# Single edits to a minibinder against a cyanobacterial (2Fe-2S)-binding protein

The target is a (2Fe-2S)-binding protein from Cyanophyceae, the cyanobacteria. Its binding site is formed mainly by helices and loops, and combines a largely nonpolar patch around a tryptophan with a positively charged stretch of lysines and arginines.

Target sequence: MANIKFVNEDLEIVAADGANLRMKALENKVDVYKTWGKLTNCGGYGQCGTCIVEVVEGMENLSPPTETEKRKLRKKPDSYRLACQVQVNGEVSIKTKP

Starting minibinder, 82 residues: SNETPDDVMVDYADRAHVVLERAVKYFRARGDDAKIRRVKAFLMREHHGIMRLYNDHTPAAELRRRVDQAIDRMMAFVRSLQ

Predicted structure:
Amino acid sequence: MANIKFVNEDLEIVAADGANLRMKALENKVDVYKTWGKLTNCGGYGQCGTCIVEVVEGMENLSPPTETEKRKLRKKPDSYRLACQVQVNGEVSIKTKP
Amino acid sequence: SNETPDDVMVDYADRAHVVLERAVKYFRARGDDAKIRRVKAFLMREHHGIMRLYNDHTPAAELRRRVDQAIDRMMAFVRSLQ
């Protein structure tokens, strides 16, 4: 069981281990896309780089950064992830649109 | 110094977001949904061109130049509707 807290939305949800962060956010009406991302997102394949979130706590409970994330987020803080590339395996706090 | 194509694309997304967000805010305040749709269509055409260059492995320096030009065209198009 994975508890996902969306700090901007003041929302906490429960998901199965291995849940895709982008999909769980969208299923629960949590918008991970700024306006441009809503128009242009790749559907969660990671190529667009528009689903950026900040991991406030619980990074150790997430899947390791993918090679796509390493390329796209090279100049961003280490706490930044692409929601479409993240599997959640435990408690985590997420800040959307950082 | 050693900017990569992915660095260019992240910056491009940030800049395009600002252009789109400002245009949507401007036309929504005026009830002009038709112009919002026109802005989105134009920006998507520019975006497809940039994505093609990125997917074709355009070197970062040229990609940056082309992104700058695309952003300029997006801004000019929005101004032409205002």

In the starting design, helices 1 and 2 of the binder meet the patch containing target T35, W36, L39 and T40, while aspartates on helix 1 face target R71, K72, R74, K75 and K76. All structures and effects on binding described here come from computation, not from experiment. Each candidate makes one edit to the current lead, meaning the best design so far, and is compared with it. The starting design is the first lead.

## K40F

The first candidate puts phenylalanine in place of binder K40, a helix 2 residue that rests against target L39. Computed binding goes down, and the edit is dropped. The candidate has no reliably predicted placement on the target, so its contacts cannot explain the loss. A leucine neighbour might seem to suit an aromatic ring, but the rigid ring may fit less easily than the flexible lysine chain.

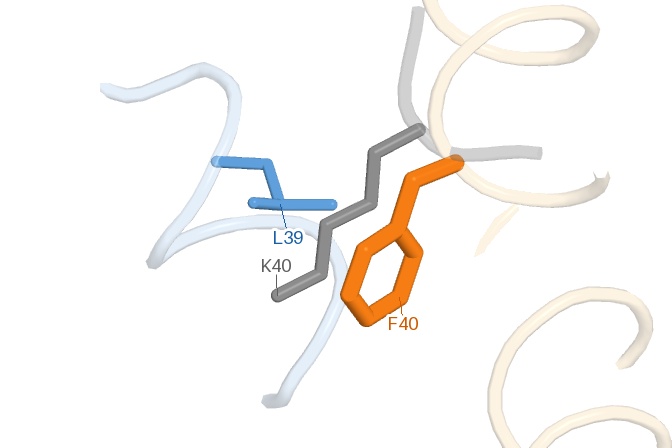
K40F is shown beside target L39, with the old side chain in gray, the new one in orange and the target residue in blue. The close-ups each come from a single predicted structure, whose polar contacts are dashed; the text follows the consensus of the predictions, so the two can differ.

## D7Q

Binder D7, on helix 1, forms salt bridges with target R74 and K75 and also lies against K75. With glutamine here, the candidate is expected to be a much weaker binder, so D7 stays. The modelled complex is uncertain. Glutamine can make hydrogen bonds but carries no charge, and the likely cost is the lost attraction to these basic residues.

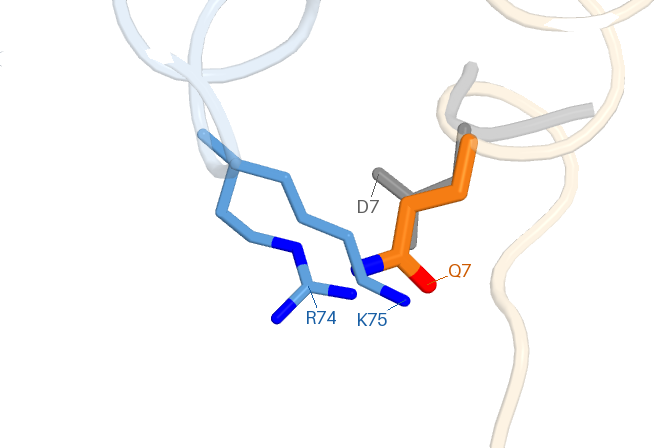
D7Q is overlaid on the earlier design's pose, next to target R74 and K75.

## H47N

On helix 2, binder H47 touches target W36 and T40. Changing it to asparagine leaves computed binding about level, and the current lead is retained. N47 keeps the contact with W36 but no longer reaches T40, which suggests that neither the histidine ring nor its T40 contact is essential.

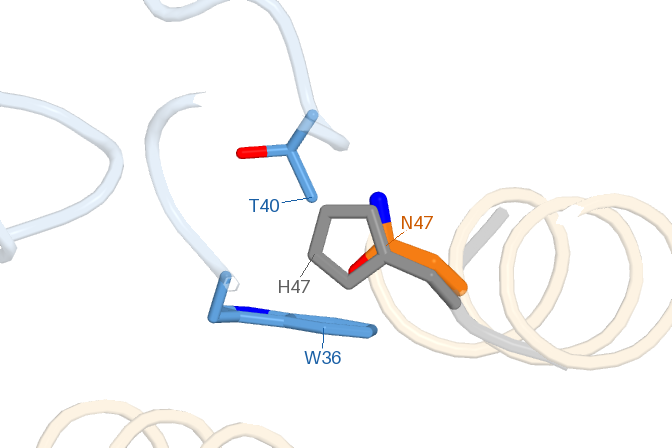
H47N appears with target W36 and T40.

## A16S

Binder A16 sets its methyl group against target W36 from helix 1, and serine adds a hydroxyl to that small side chain. Computed binding goes down sharply, and the edit is set aside. No dependable bound structure emerges. One plausible cause is that the hydroxyl gives up contact with water without finding a hydrogen-bond partner beside the indole ring.

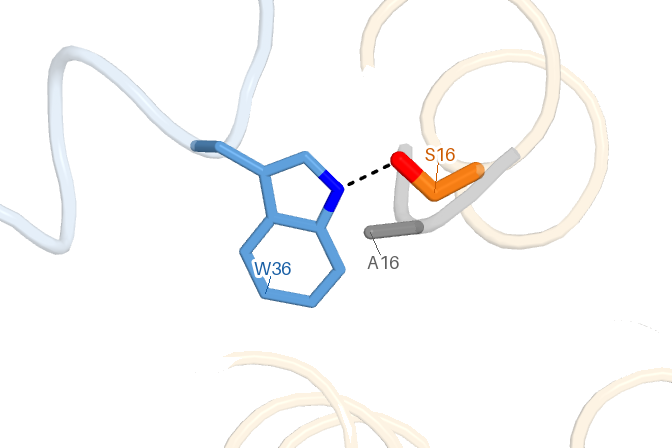
A16S is drawn next to target W36.

## A16V

Valine offers a larger, fully nonpolar replacement for binder A16 at the same contact with target W36. This candidate is expected to be a far weaker binder than the current lead, which keeps alanine. Its position on the target is unresolved. Since serine and valine differ in polarity but are both larger than alanine, limited room is the simplest shared explanation. Both also favor a helix less than alanine does.

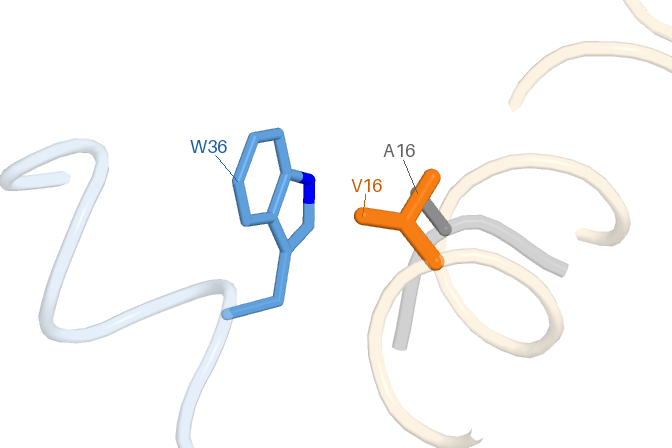
The close-up shows A16V and target W36.

## H47T

This candidate replaces binder H47, the neighbour of target W36 and T40, with threonine. Computed binding drops steeply, so histidine remains. The prediction gives no trustworthy contacts. Because asparagine is tolerated here, losing the ring is unlikely to be the whole cause. Threonine branches close to the backbone, which may strain helix 2 or keep the side chain from lying against W36.

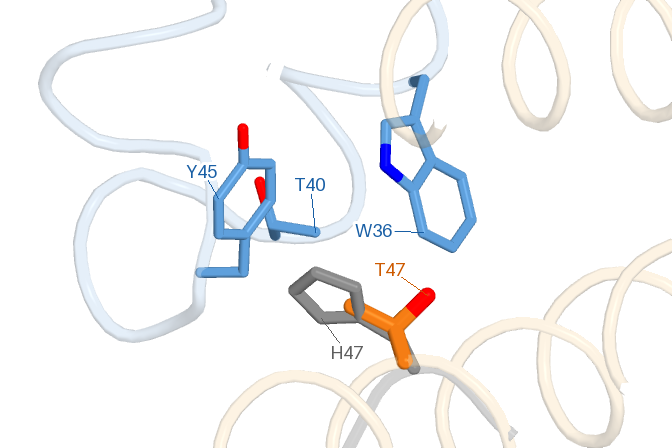
H47T is shown among target W36, T40 and Y45.

## A16F

Phenylalanine introduces an aromatic ring where binder A16 meets target W36. The result is expected to be a much weaker binder and is not carried forward. No convincing bound arrangement is found. Aromatic rings can stack on tryptophan when space allows, but the serine, valine and phenylalanine results together suggest a gap that holds little more than a methyl group.

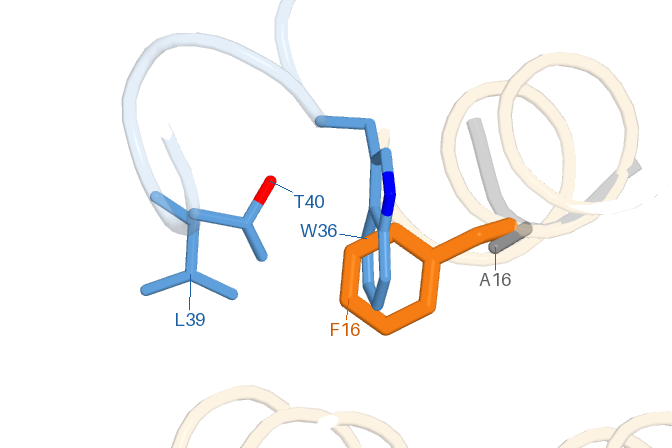
A16F is superimposed on the earlier design's pose, with target W36, L39 and T40.

## A13Y

Binder A13, on helix 1, only grazes target W36. When it becomes tyrosine, computed binding goes down, and the current lead is unchanged. The complex cannot be modelled with confidence. The large phenol ring may need more room than this part of the interface provides.

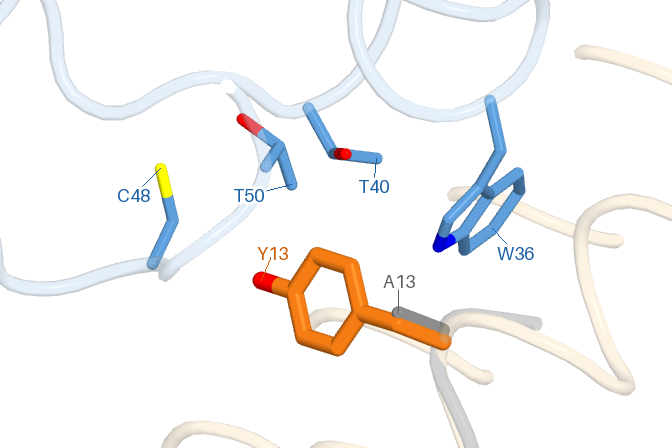
A13Y appears alongside target W36, T40, C48 and T50.

## D6P

Near the beginning of helix 1, binder D6 lies against target R71 and forms salt bridges with R71 and K72. Proline in its place sends computed binding far down, and the edit is discarded. The candidate has no well-defined position on the target. Removal of the negative charge is a likely cause, and proline may also disturb the local backbone.

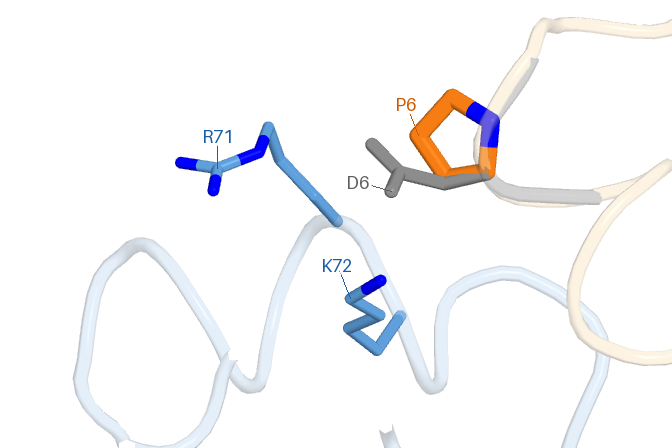
D6P is laid onto the earlier design's pose, beside target R71 and K72.

## D6W

Here tryptophan replaces binder D6, the salt-bridge partner of target R71 and K72. A much weaker binder is expected, so the current lead keeps aspartate. The predicted structure is too uncertain to assign new contacts. An indole ring can interact favorably with arginine or lysine, but tryptophan and proline both remove the carboxylate, which points to charge pairing as the main role of this position.

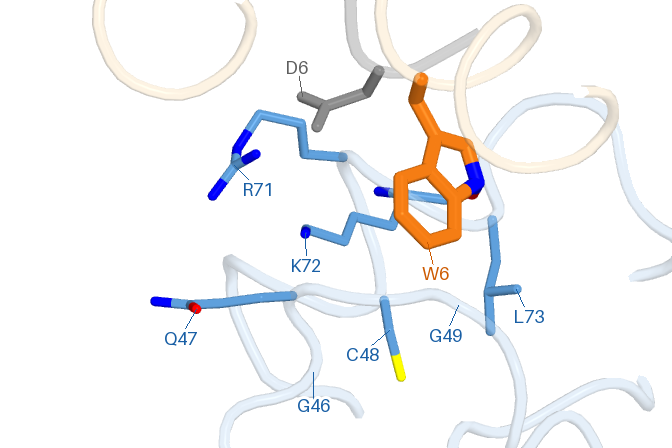
D6W is shown with target G46 through G49 and R71 through L73.

## D7N

Asparagine closely matches the shape of binder D7, which pairs with target R74 and K75, but is neutral. Computed binding goes down by a wide margin, and D7 is kept. No reliable complex is predicted. With both the longer and the shorter amide faring badly, the missing charge is a more likely explanation than side-chain length.

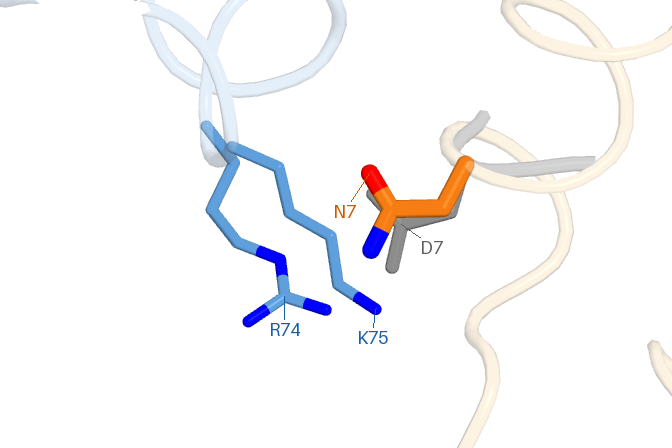
D7N is placed on the earlier design's pose, near target R74 and K75.

## T4Y

Binder T4 sits in the loop before helix 1 and makes only glancing contact with target R74. With tyrosine there, computed binding is essentially unchanged, and the edit is not adopted. Y4 does settle against R74. A contact made from a loop at the edge of the interface may be too exposed or mobile to add much.

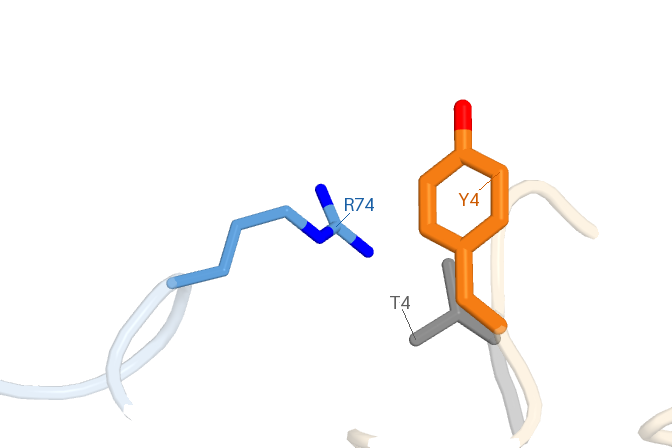
T4Y is drawn beside target R74.

## A13N

This candidate changes binder A13, with its marginal contact to target W36, to asparagine. Computed binding goes up, and the A13N design becomes the current lead. N13 lies against W36, forms a hydrogen bond with it, and makes another to the backbone of target C48. The compact amide can both donate and accept hydrogen bonds. It probably reaches polar partners that alanine cannot, without demanding the space that tyrosine needs.

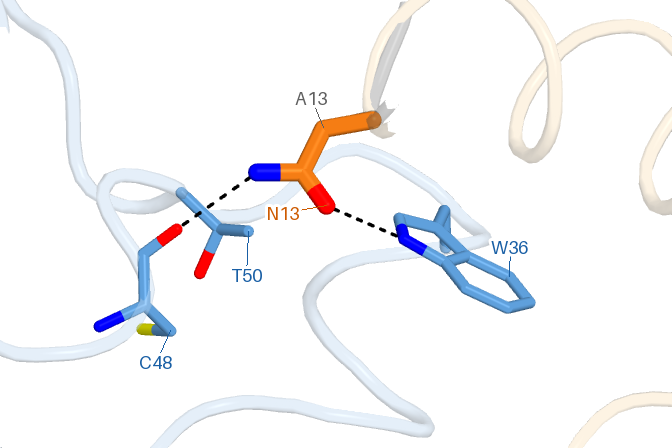
A13N is shown with target W36, C48 and T50.

## H17Q

In the current lead, binder H17 on helix 1 contacts target K34, T35 and W36 and hydrogen-bonds to the W36 backbone. The glutamine candidate is expected to be a stronger binder, making A13N/H17Q the current lead. Q17 rests against K34 and W36 and hydrogen-bonds to the backbone of both T35 and W36. Its flexible amide may align with these backbone groups better than the histidine ring does, outweighing the lost packing against T35.

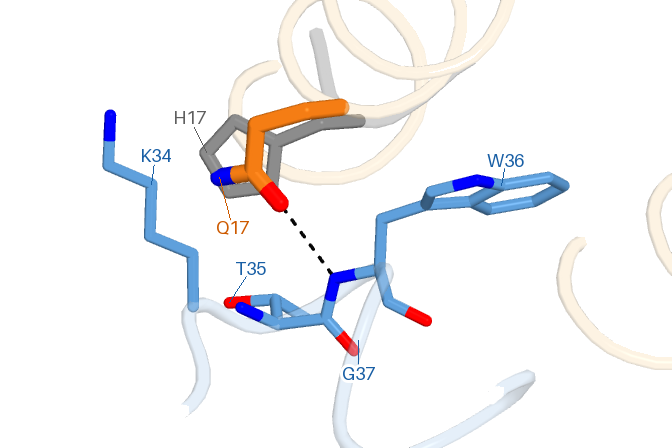
H17Q appears next to target K34, T35, W36 and G37.

## Q17I

Isoleucine puts a branched hydrocarbon in place of binder Q17, which touches target K34 and W36 and bonds to the T35 and W36 backbone. Computed binding falls a long way, so glutamine stays. The bound geometry is unresolved. Unlike histidine and glutamine, isoleucine has no side-chain group for hydrogen bonding, and it probably leaves the target's polar backbone without a partner.

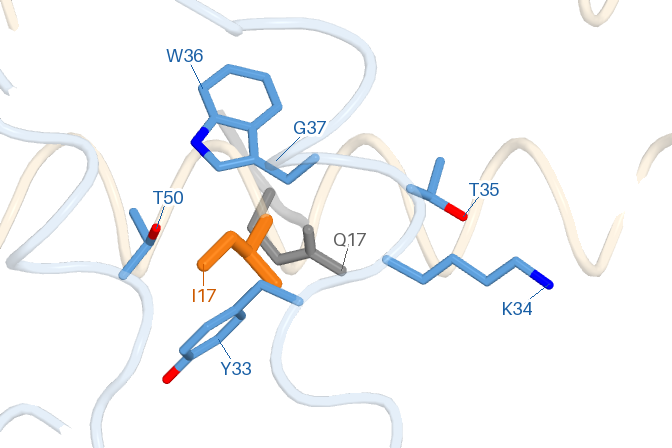
Q17I is shown with target Y33 through G37 and T50.

## V10M

Binder V10, on helix 1, lies against target K72, and this candidate exchanges it for methionine. Computed binding goes up strongly, and A13N/H17Q/V10M becomes the current lead. M10 keeps the K72 contact and extends to target G49 and to I52, which sits in a strand. Elsewhere, binder N2 gains a backbone hydrogen bond to target R74. The long, unbranched side chain likely fills nonpolar space beyond the reach of valine, and methionine's greater preference for helices may also help.

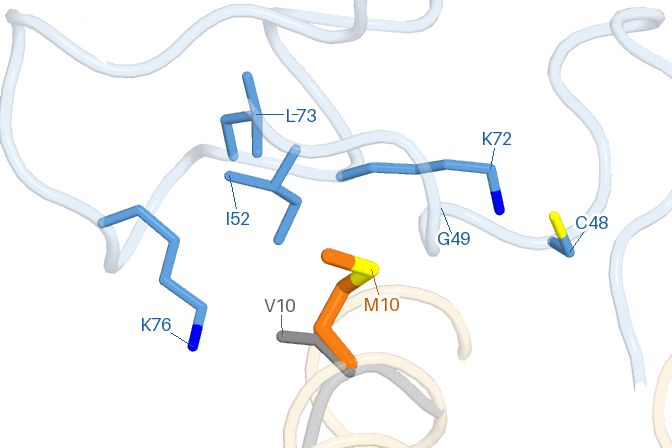
V10M is drawn among target C48, G49, I52, K72, L73 and K76.

## L43M

Binder L43 contacts target W36 from helix 2. Substituting methionine makes little difference to computed binding, and the current lead keeps leucine. M43 touches the same tryptophan and gains no new partner, so the two similarly sized nonpolar side chains appear to do the same job.

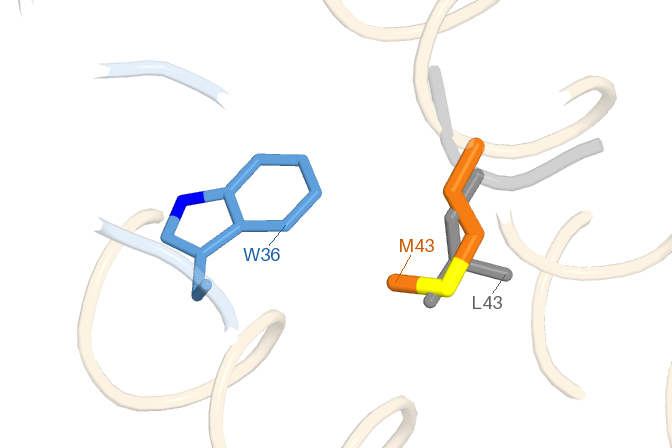
L43M is shown against target W36.

## V10M/A13N/H17Q

The best design overall carries V10M/A13N/H17Q, all on helix 1. It is expected to be a much stronger binder than the starting design, and its interface is predicted with confidence.

Final sequence: SNETPDDVMMDYNDRAQVVLERAVKYFRARGDDAKIRRVKAFLMREHHGIMRLYNDHTPAAELRRRVDQAIDRMMAFVRSLQ

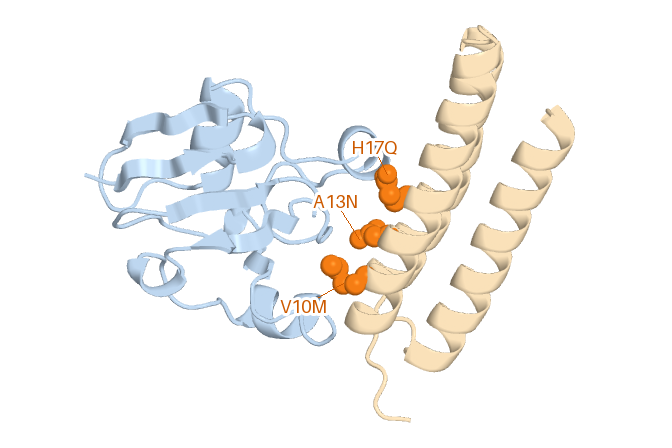
The whole final complex is shown with the target in pale blue, the binder in pale orange and the V10M/A13N/H17Q side chains as orange spheres.

## What the predictions favor against this target

The predictions favor a close fit around target W36, which binder Y12, N13, A16, Q17, L20, L43 and H47 surround. Binder position 16 does best with alanine, as serine, valine and phenylalanine all lower computed binding sharply. Position 43 accepts leucine or methionine, and position 47 accepts histidine or asparagine but not threonine.

Beside the tryptophan, amides that reach the target's backbone are preferred: asparagine at binder position 13 for target C48, and glutamine at position 17 for target T35 and W36. At binder position 10, the long, flexible, nonpolar methionine reaches target G49 and I52 and gives the largest computed gain.

The target's basic stretch calls for negative charge at binder positions 6 and 7, which in the final model pair with target R71 and K72 and with R74, respectively. Binder D14 also pairs with target K76, although no edit tests its contribution.

The predictions argue against neutralizing binder D6 or D7, enlarging A16, placing a branched nonpolar residue at position 17, or introducing a bulky aromatic ring at position 13 or 40. Added size appears to help only where the side chain has room and its chemistry matches the target groups it reaches.